# Reading a minibinder interface on a mycobacterial acyl-CoA dehydrogenase domain

The target was an acyl-CoA dehydrogenase C-terminal domain-containing protein from Mycobacterium tuberculosis, and the sequence used may be just one domain of it. The site was a largely helical surface, rich in nonpolar side chains, with a few polar and charged groups among them.

Target sequence: QMCIRDRALTDVQGMAAALTGYLMAAQQDVTSLYKVGLGSVRFLMSVGDLIIGWLLQRQAAVAVAALDAGATGDERSFYEGKVAVASFFAKNFLPLLTSTREVIETLDNDIMELDEAAF

Starting design, a 94-residue minibinder: SSEKKDAFLDQIEKIVEFDIILVPEDDKESKRALKEVEKEIKKFKKAIKDDDFDAALEALAKIQAEAAEVLKKNGYGEPDHPVRPKKKPKELSN

This is the structural model for those sequences.
């Protein structure tokens, strides 16, 4: 779905902007680099979810064309499954990226500032 | 969509490149990880530009794994940075 996938891209771009901002801030406060380390893997996982969404959308577009061309039997069931999976992923996984973006945008250094004895 | 892909690639590349900069250059394992990430970034960018999402996800999985390993091995435990645990406390890993 166009709005959901466009929102997901905006969220991932927001995560990247936040992490880039932490990198820029490190010029004046080197501890800002900790925020990049705390958020970058979650950012990379979010990039993966976005690309999965695009892949499934492409598969669904092929499936819709085949269904419109009159696919029947097992082929029809296969293509209906492709459309359903793409919709399910977009509705159930891509909206979660907004929450991940909010977490990345509000990172602090508390966990990195703990004494090793606390572990 | 094409313009969105180009902006997306630029942002990803910058972030991953800065993660790699955190790697000490004189550590042989870190130098291997850096070379592997640079190779996979090139594959990832080509795959996205070619709309080859399967290849993009394959390269990205390797980038994700290397970034996580680098951060784990070379966390912020250096004397002039706050200490980061080398492994998660049991309560955080469960």
């Amino acid at each position: 779905q166009m709005c959901i996938r466009d929102r997901a891209l905006t969220d991932v771009q927001g995560m990247a902007a936040a992490l880039t901002g932490y990198l820029m801030a490190a010029q004046q406060d080197v501890t800002s680099l900790y925020k990049v380390g705390l958020g970058s893997v979650r950012f990379l996982m979010s990039v993966g979810d976005l690309i999965i969404g695009w892949l499934l959308q492409r598969q669904a577009a092929v499936a819709v064309a085949a269904l419109d061309a009159g696919a029947t039997g097992d082929e029809r069931s296969f293509y209906e499954g492709k459309v359903a999976v793409a919709s399910f992923f977009a509705k159930n996984f891509l909206p979660l990226l907004t929450s991940t973006r909010e977490v990345i945008e509000t990172l602090d250094n508390d966990i990195m500032e703990l004494d090793e004895a606390a572990f | 969509s094409s313009e969105k892909k180009d902006a997306f690639l630029d942002q990803i590349e910058k972030i991953v490149e800065f993660d790699i900069i955190l790697v000490p250059e004189d550590d042989k394992e870190s130098k291997r990880a850096l070379k592997e990430v640079e190779k996979e970034i090139k594959k990832f960018k080509k795959a996205i530009k070619d709309d080859d999402f399967d290849a993009a996800l394959e390269a990205l999985a390797k980038i994700q794994a290397e970034a996580a390993e680098v951060l784990k091995k070379n966390g912020y435990g250096e004397p002039d940075h706050p200490v980061r645990p080398k492994k998660k406390p049991k309560e955080l890993s469960n």

The binder had three helices and a long C-terminal tail. Its first helix laid F8, I12, I15, V16 and F18 along a target surface that included V12, A16, L19, L23, F43, L44 and V47. Its second and third helices met the target between M45 and R58, and its tail reached the target's Y34, G37 and M112.

All structures here were computed, and every outcome reflects a prediction about the interface rather than a measured affinity. Each design was made by editing the parent, meaning the best design up to that point, and was compared with it. Edits always refer to binder residues.

## The first helix and the tail

K5I was predicted to impair binding severely. The binder's K5, early in the first helix, had no lasting contact with the target, yet with isoleucine there the model could not place the binder reliably. The contacts did not explain this. Exchanging a charged, helix-friendly residue for a β-branched hydrophobic one may have disturbed the binder itself.

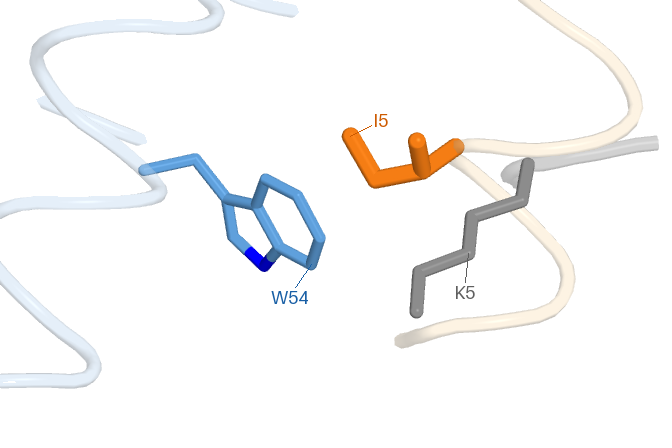
K5I near the target's W54, with the old side chain in gray, the new one in orange and target residues in blue. Each close-up shows one of several predicted models, with close polar atoms joined by dashes; the description keeps to bonds found in a majority of the models.

With P82L, predicted binding was unchanged. The proline, in the binder's tail, had made no persistent contact, whereas leucine reached the target's I111 and F119. Leucine suits such nonpolar partners, but a new contact in a loop need not bring a net gain, and the edit was not kept.

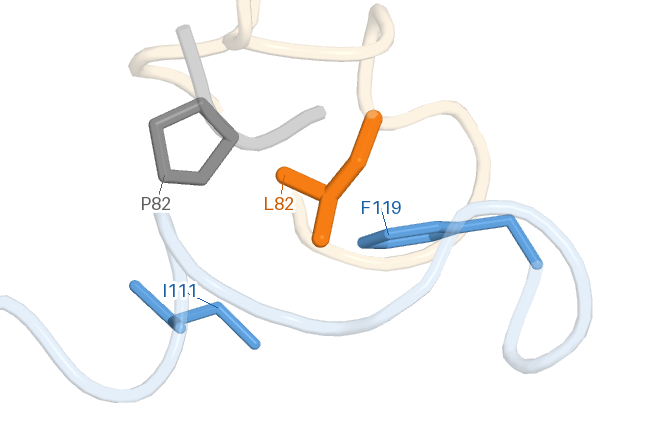
P82L with the target's I111 and F119, the parent binder overlaid on the new pose.

F8I+F44Y+R84H underperformed badly in silico. In the parent, F8 had rested against the target's V12 and V47, F44 of the second helix against the target's I51, and R84 of the tail against the target's M112. The edited binder had no dependable docked position. Removing one aromatic ring and adding a hydroxyl to another could each have spoiled a hydrophobic fit, but the three edits could not be judged separately.

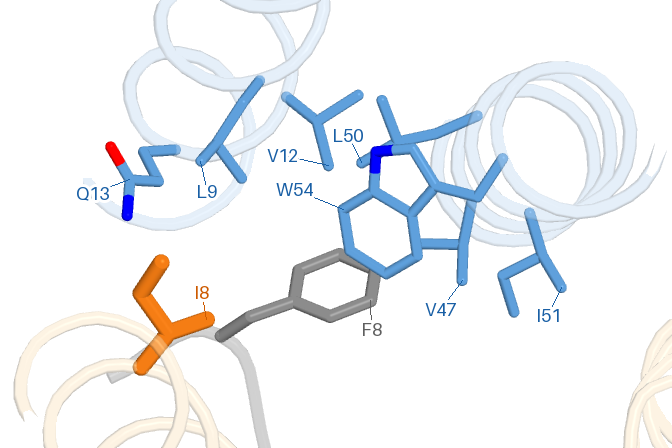
F8I placed on the parent's pose, among target residues including V12, V47 and I51.

## Around the third helix and its flanking contacts

F53Y performed about as well as the parent in silico. At the start of the third helix, tyrosine lay against the target's I51, W54, L55 and R58, just as phenylalanine had. Elsewhere, the binder's R84 picked up the target's L114. The shared ring apparently did the work, with room to spare for a hydroxyl. The starting design remained the parent.

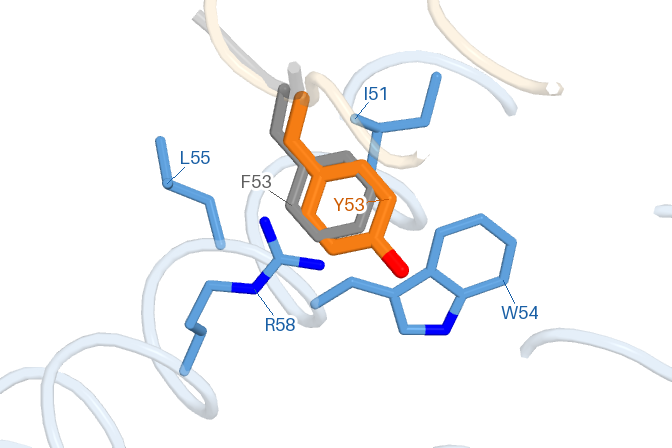
F53Y beside the target's I51, W54, L55 and R58.

P82N made no appreciable difference to predicted binding and was set aside. Neither proline nor asparagine held a contact with the target. Since leucine had also been neutral, this tail position seemed tolerant of both polar and nonpolar side chains.

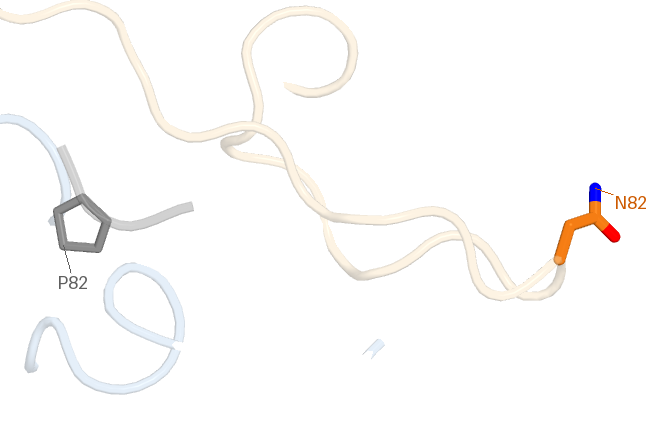
P82N with the parent binder overlaid on the new pose and no target residue close enough to be drawn.

The L22I design was predicted to bind more weakly. Leucine, in the first helix, had only grazed the target's L33. Isoleucine made fuller contact with it, but the binder's L57, in the third helix, lost its contact with the target's G48. Isoleucine branches closer to the backbone, which may have nudged the helices and traded a central contact for a peripheral one.

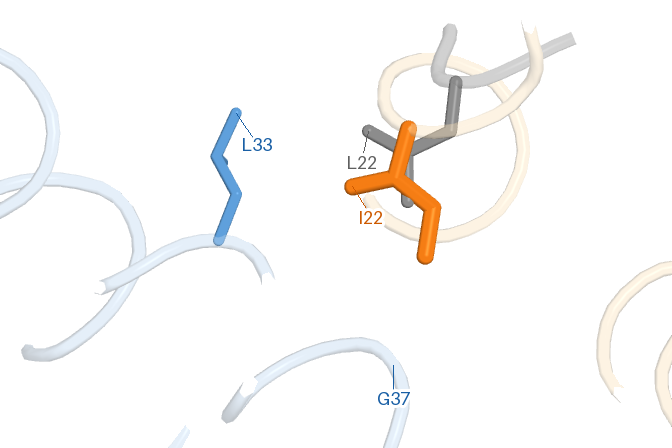
L22I next to the target's L33 and G37.

By the model, F44W+P82M+P89L was far less likely to bind. The binder's F44 had leaned on the target's I51, while neither tail proline had a stable partner, and the new complex was too uncertain to read. Given the earlier tolerance at position 82, the bulkier tryptophan or the loss of P89 seemed the likelier cause, though neither was tested alone.

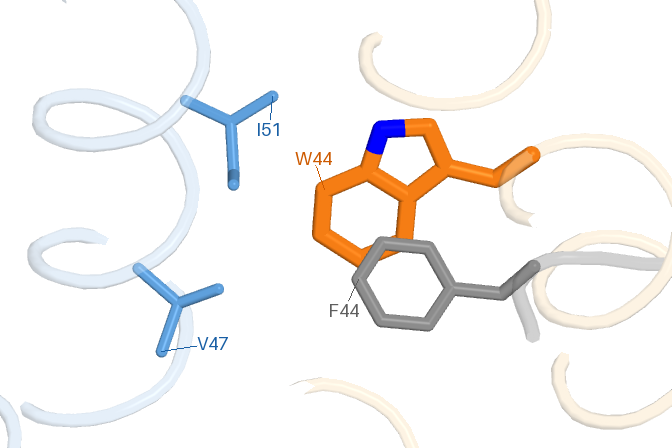
F44W near the target's V47 and I51.

Predicted binding fell sharply with L57D+A68F+R84Y, and no trustworthy pose emerged. The binder's L57 had covered the target's G48, I51 and I52, its A68 had just brushed the target's V41, and its R84 had touched the target's M112. Aspartate on so nonpolar a patch would bury a charge without a partner, and phenylalanine might not fit where alanine had. Both were plausible causes, but the combined edit established neither.

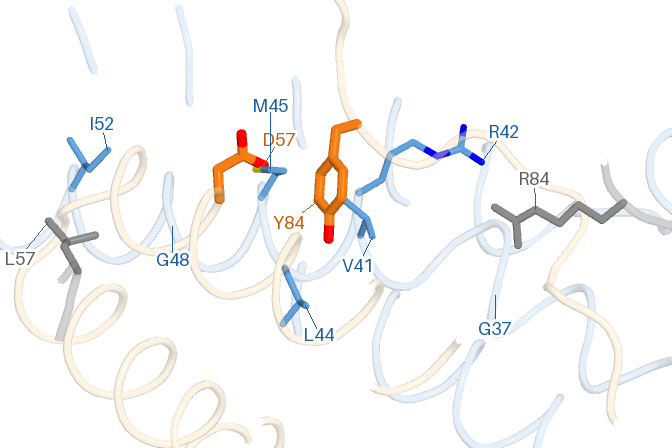
L57D and R84Y placed on the parent's pose, with target residues including R42, M45, G48 and I52.

L22I+L60I+Q64L was predicted to bind much more weakly. Alongside L22's slight contact with the target's L33, the parent had set L60 against the target's V47. Its Q64 had lain against the target's L44 and M45 and hydrogen-bonded to the backbone of that leucine. The variant could not be docked with any certainty. Leucine cannot replace glutamine's side-chain hydrogen bond, and isoleucine changes the shape at position 60, so either may have added to the penalty already seen with L22I.

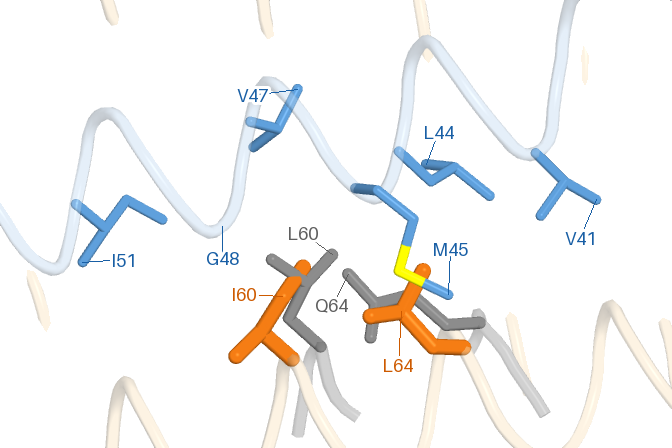
Q64L and L60I placed on the parent's pose, near target residues including L44, M45 and V47.

## The tail and the edges of the site

K86Q outperformed the parent in silico. Lysine at this tail position had no consistent contact, and glutamine only skimmed the target's F119. The larger changes were nearby: the binder's P85 gained the target's I111, and its K88 gained the target's E116 and F119, while its Y76 let go of the target's M112. Removing the charge may have let the tail settle differently against the target's C-terminal segment. K86Q was carried forward in the new parent.

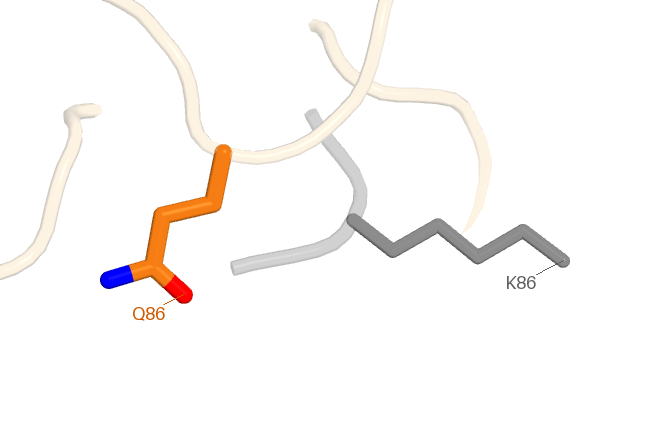
K86Q with the parent binder overlaid on the new pose and no target residue near enough to show.

L22S was predicted to impair binding greatly. In this parent, L22 made only glancing contact with the target's L33 and G37, yet serine left the binder without a credible pose. A small polar residue and leucine's own isomer had now both fared worse. This suggested that leucine's shape and nonpolar bulk mattered together, perhaps by supporting the binder's fold.

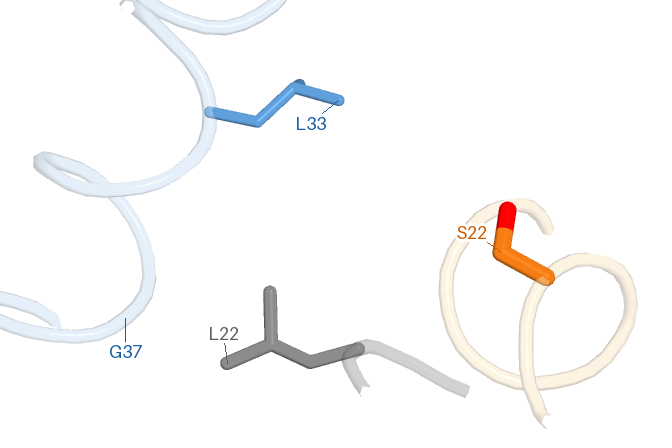
L22S placed on the parent's pose, beside the target's L33 and G37.

V16F+K88R+P89K underperformed by a wide margin in silico. In the parent, the binder's K88 had hydrogen-bonded to the backbone of the target's M112 and L114, lain against its M112, E116 and F119, and formed a salt bridge with E116. The binder's P89 had nestled against the target's I111 and M112. Neither R88 nor K89 kept a lasting contact, even though arginine preserved the positive charge.

At binder position 16, phenylalanine still touched the target's L44, as valine had. However, the pose shifted, and the binder's F18, L57 and Y76 lost the target's V36, G48 and L38, respectively. Release of the tail was a likely contributor, although the larger ring could also have displaced the binder.

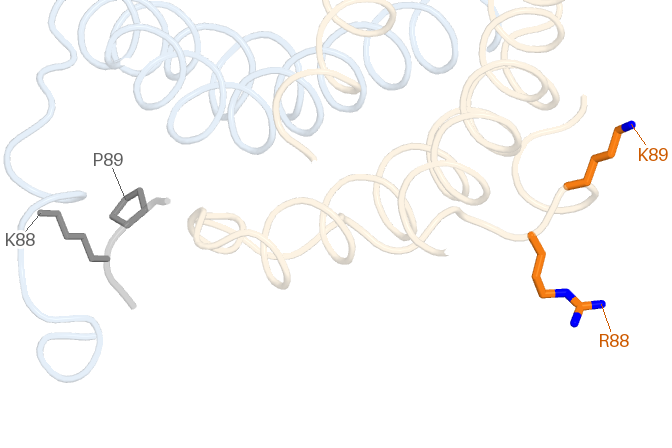
K88R and P89K with the parent binder overlaid on the new pose and no target residue within drawing range.

Predicted binding was improved by F53Y+V83E+P85L. Tyrosine again kept phenylalanine's contacts with the target's I51, W54, L55 and R58. In the tail, neither valine nor glutamate at position 83 engaged the target, while L85 lay against the target's F119 where proline had met its I111. F53Y had been neutral in the starting design, which pointed tentatively to the tail. Leucine suits an aromatic partner, and glutamate would suit a position facing solvent, but neither edit was isolated. All three were carried forward in the new parent.

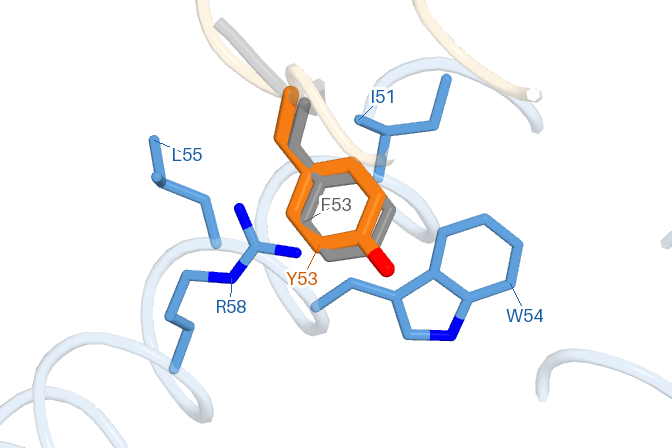
F53Y against the target's I51, W54, L55 and R58.

## Along the binder's helices

K5I+D6Q+N74R was much less likely to bind, by the model. None of these binder residues, two in the first helix and one in the third, had held a contact with the target, yet the variant found no reliable placement. K5I had been very damaging alone in the starting design and might have been enough here, so little could be inferred about the other two edits.

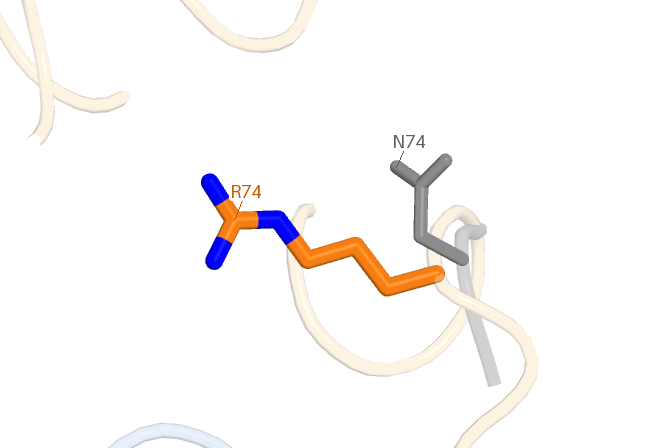
N74R placed on the parent's pose, with no target residue close enough to appear.

With F18M+Y53L+D54T, predicted binding was greatly reduced. The binder's F18 had spanned the target's L23, L33 and V36, but methionine reached only L23. Leucine at position 53 touched the target's L55 and Q59, giving up the tyrosine's contacts with I51, W54 and R58. Threonine lost the contact that the binder's D54 had made with the target's L55.

The pose also moved. The binder's L22 gained the target's L33, and its D51 formed a salt bridge with the target's R58. Meanwhile, its I48 left the target's I51, its L85 left the target's F119, and its K88 lost the hydrogen bond to the target's L114. Broad aromatic rings probably bridged these patches better than aliphatic side chains could, though the blame could not be divided among the edits.

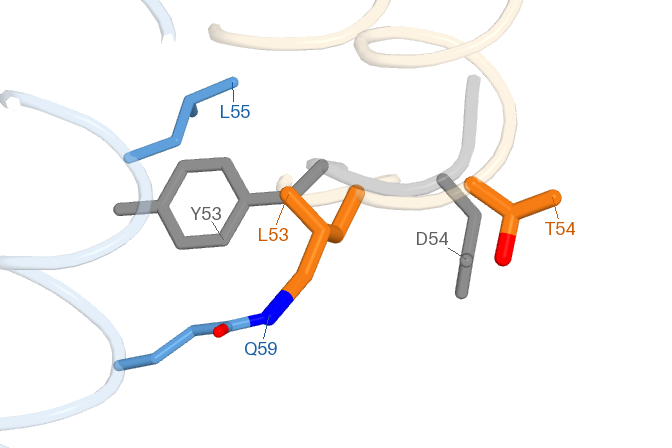
Y53L and D54T near the target's L55 and Q59, the parent binder overlaid on the new pose.

N74R alone was predicted to weaken binding drastically. The binder's N74, at the end of the third helix, had no regular target partner, so the contacts did not account for the uncertain pose that followed. Asparagine often helps a helix end and turn, and arginine may have upset the path into the tail. This edit could therefore also have accounted for the K5I+D6Q+N74R result.

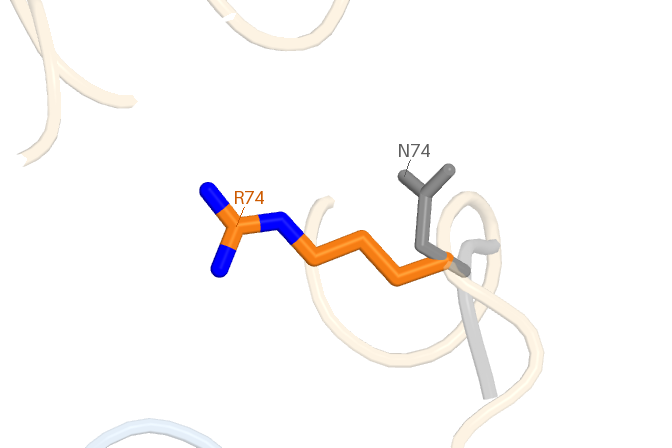
N74R superposed on the parent's pose, with no target residue near enough to be drawn.

S2K+L60A+L71A fell far below the parent in silico, with no convincing bound arrangement. The binder's S2 had made no steady contact, but in the third helix L60 had met the target's V47, and L71 the target's G37 and V41. Shortening both leucines to alanine probably left gaps over this nonpolar surface, although a contribution from S2K could not be excluded.

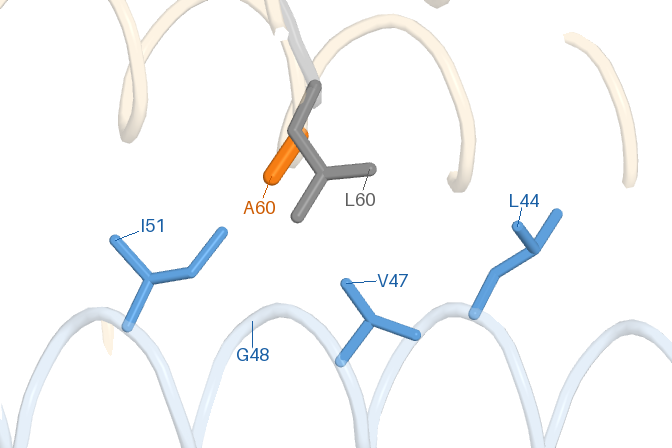
L60A placed on the parent's pose, near the target's L44, V47, G48 and I51.

## The interface as a whole

The best design carried F53Y+V83E+P85L+K86Q. It far outperformed the starting design in silico, and its interface was predicted with confidence.

Final sequence: SSEKKDAFLDQIEKIVEFDIILVPEDDKESKRALKEVEKEIKKFKKAIKDDDYDAALEALAKIQAEAAEVLKKNGYGEPDHPERLQKKPKELSN

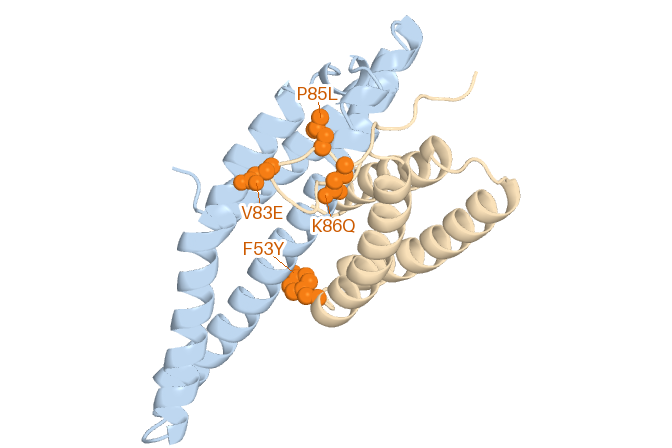
The final complex, with the target in pale blue, the binder in pale orange and the side chains that differ from the start as orange spheres.

The predictions favored a binder that covered the target's nonpolar helical face with closely fitted side chains. Binder F8, I12, I15, V16 and F18 covered the stretch from the target's V12 to its V47. Binder F44, I48 and L57 gathered around the target's I51, while L60 and L71 met its V47 and V41. Position 53 accepted either phenylalanine or tyrosine against the target's I51, W54, L55 and R58. Among these hydrophobic contacts, binder D19 hydrogen-bonded to the target's S40, and binder Q64 to the backbone of the target's L44. Most of these positions were edited only in combination or not at all, so their individual importance remained an inference.

In the tail, the predictions favored glutamine over lysine at position 86. The best design also had L85 against the target's F119, K88 bonded to the backbone of the target's M112 and L114, and P89 against the target's I111, M112 and F119. Binder E78 formed a salt bridge with the target's R42, and binder Y76, E91 and L92 surrounded the target's Y34. Binder position 82 tolerated change without benefit.

The predictions argued most directly against K5I, L22I, L22S and N74R, each unfavorable alone despite little or no target contact at that position in the parent. With less certainty, they argued against shrinking the interface's aromatic rings and leucines, placing a charge on the patch around the target's I51, or replacing the binder's Q64, K88 and P89.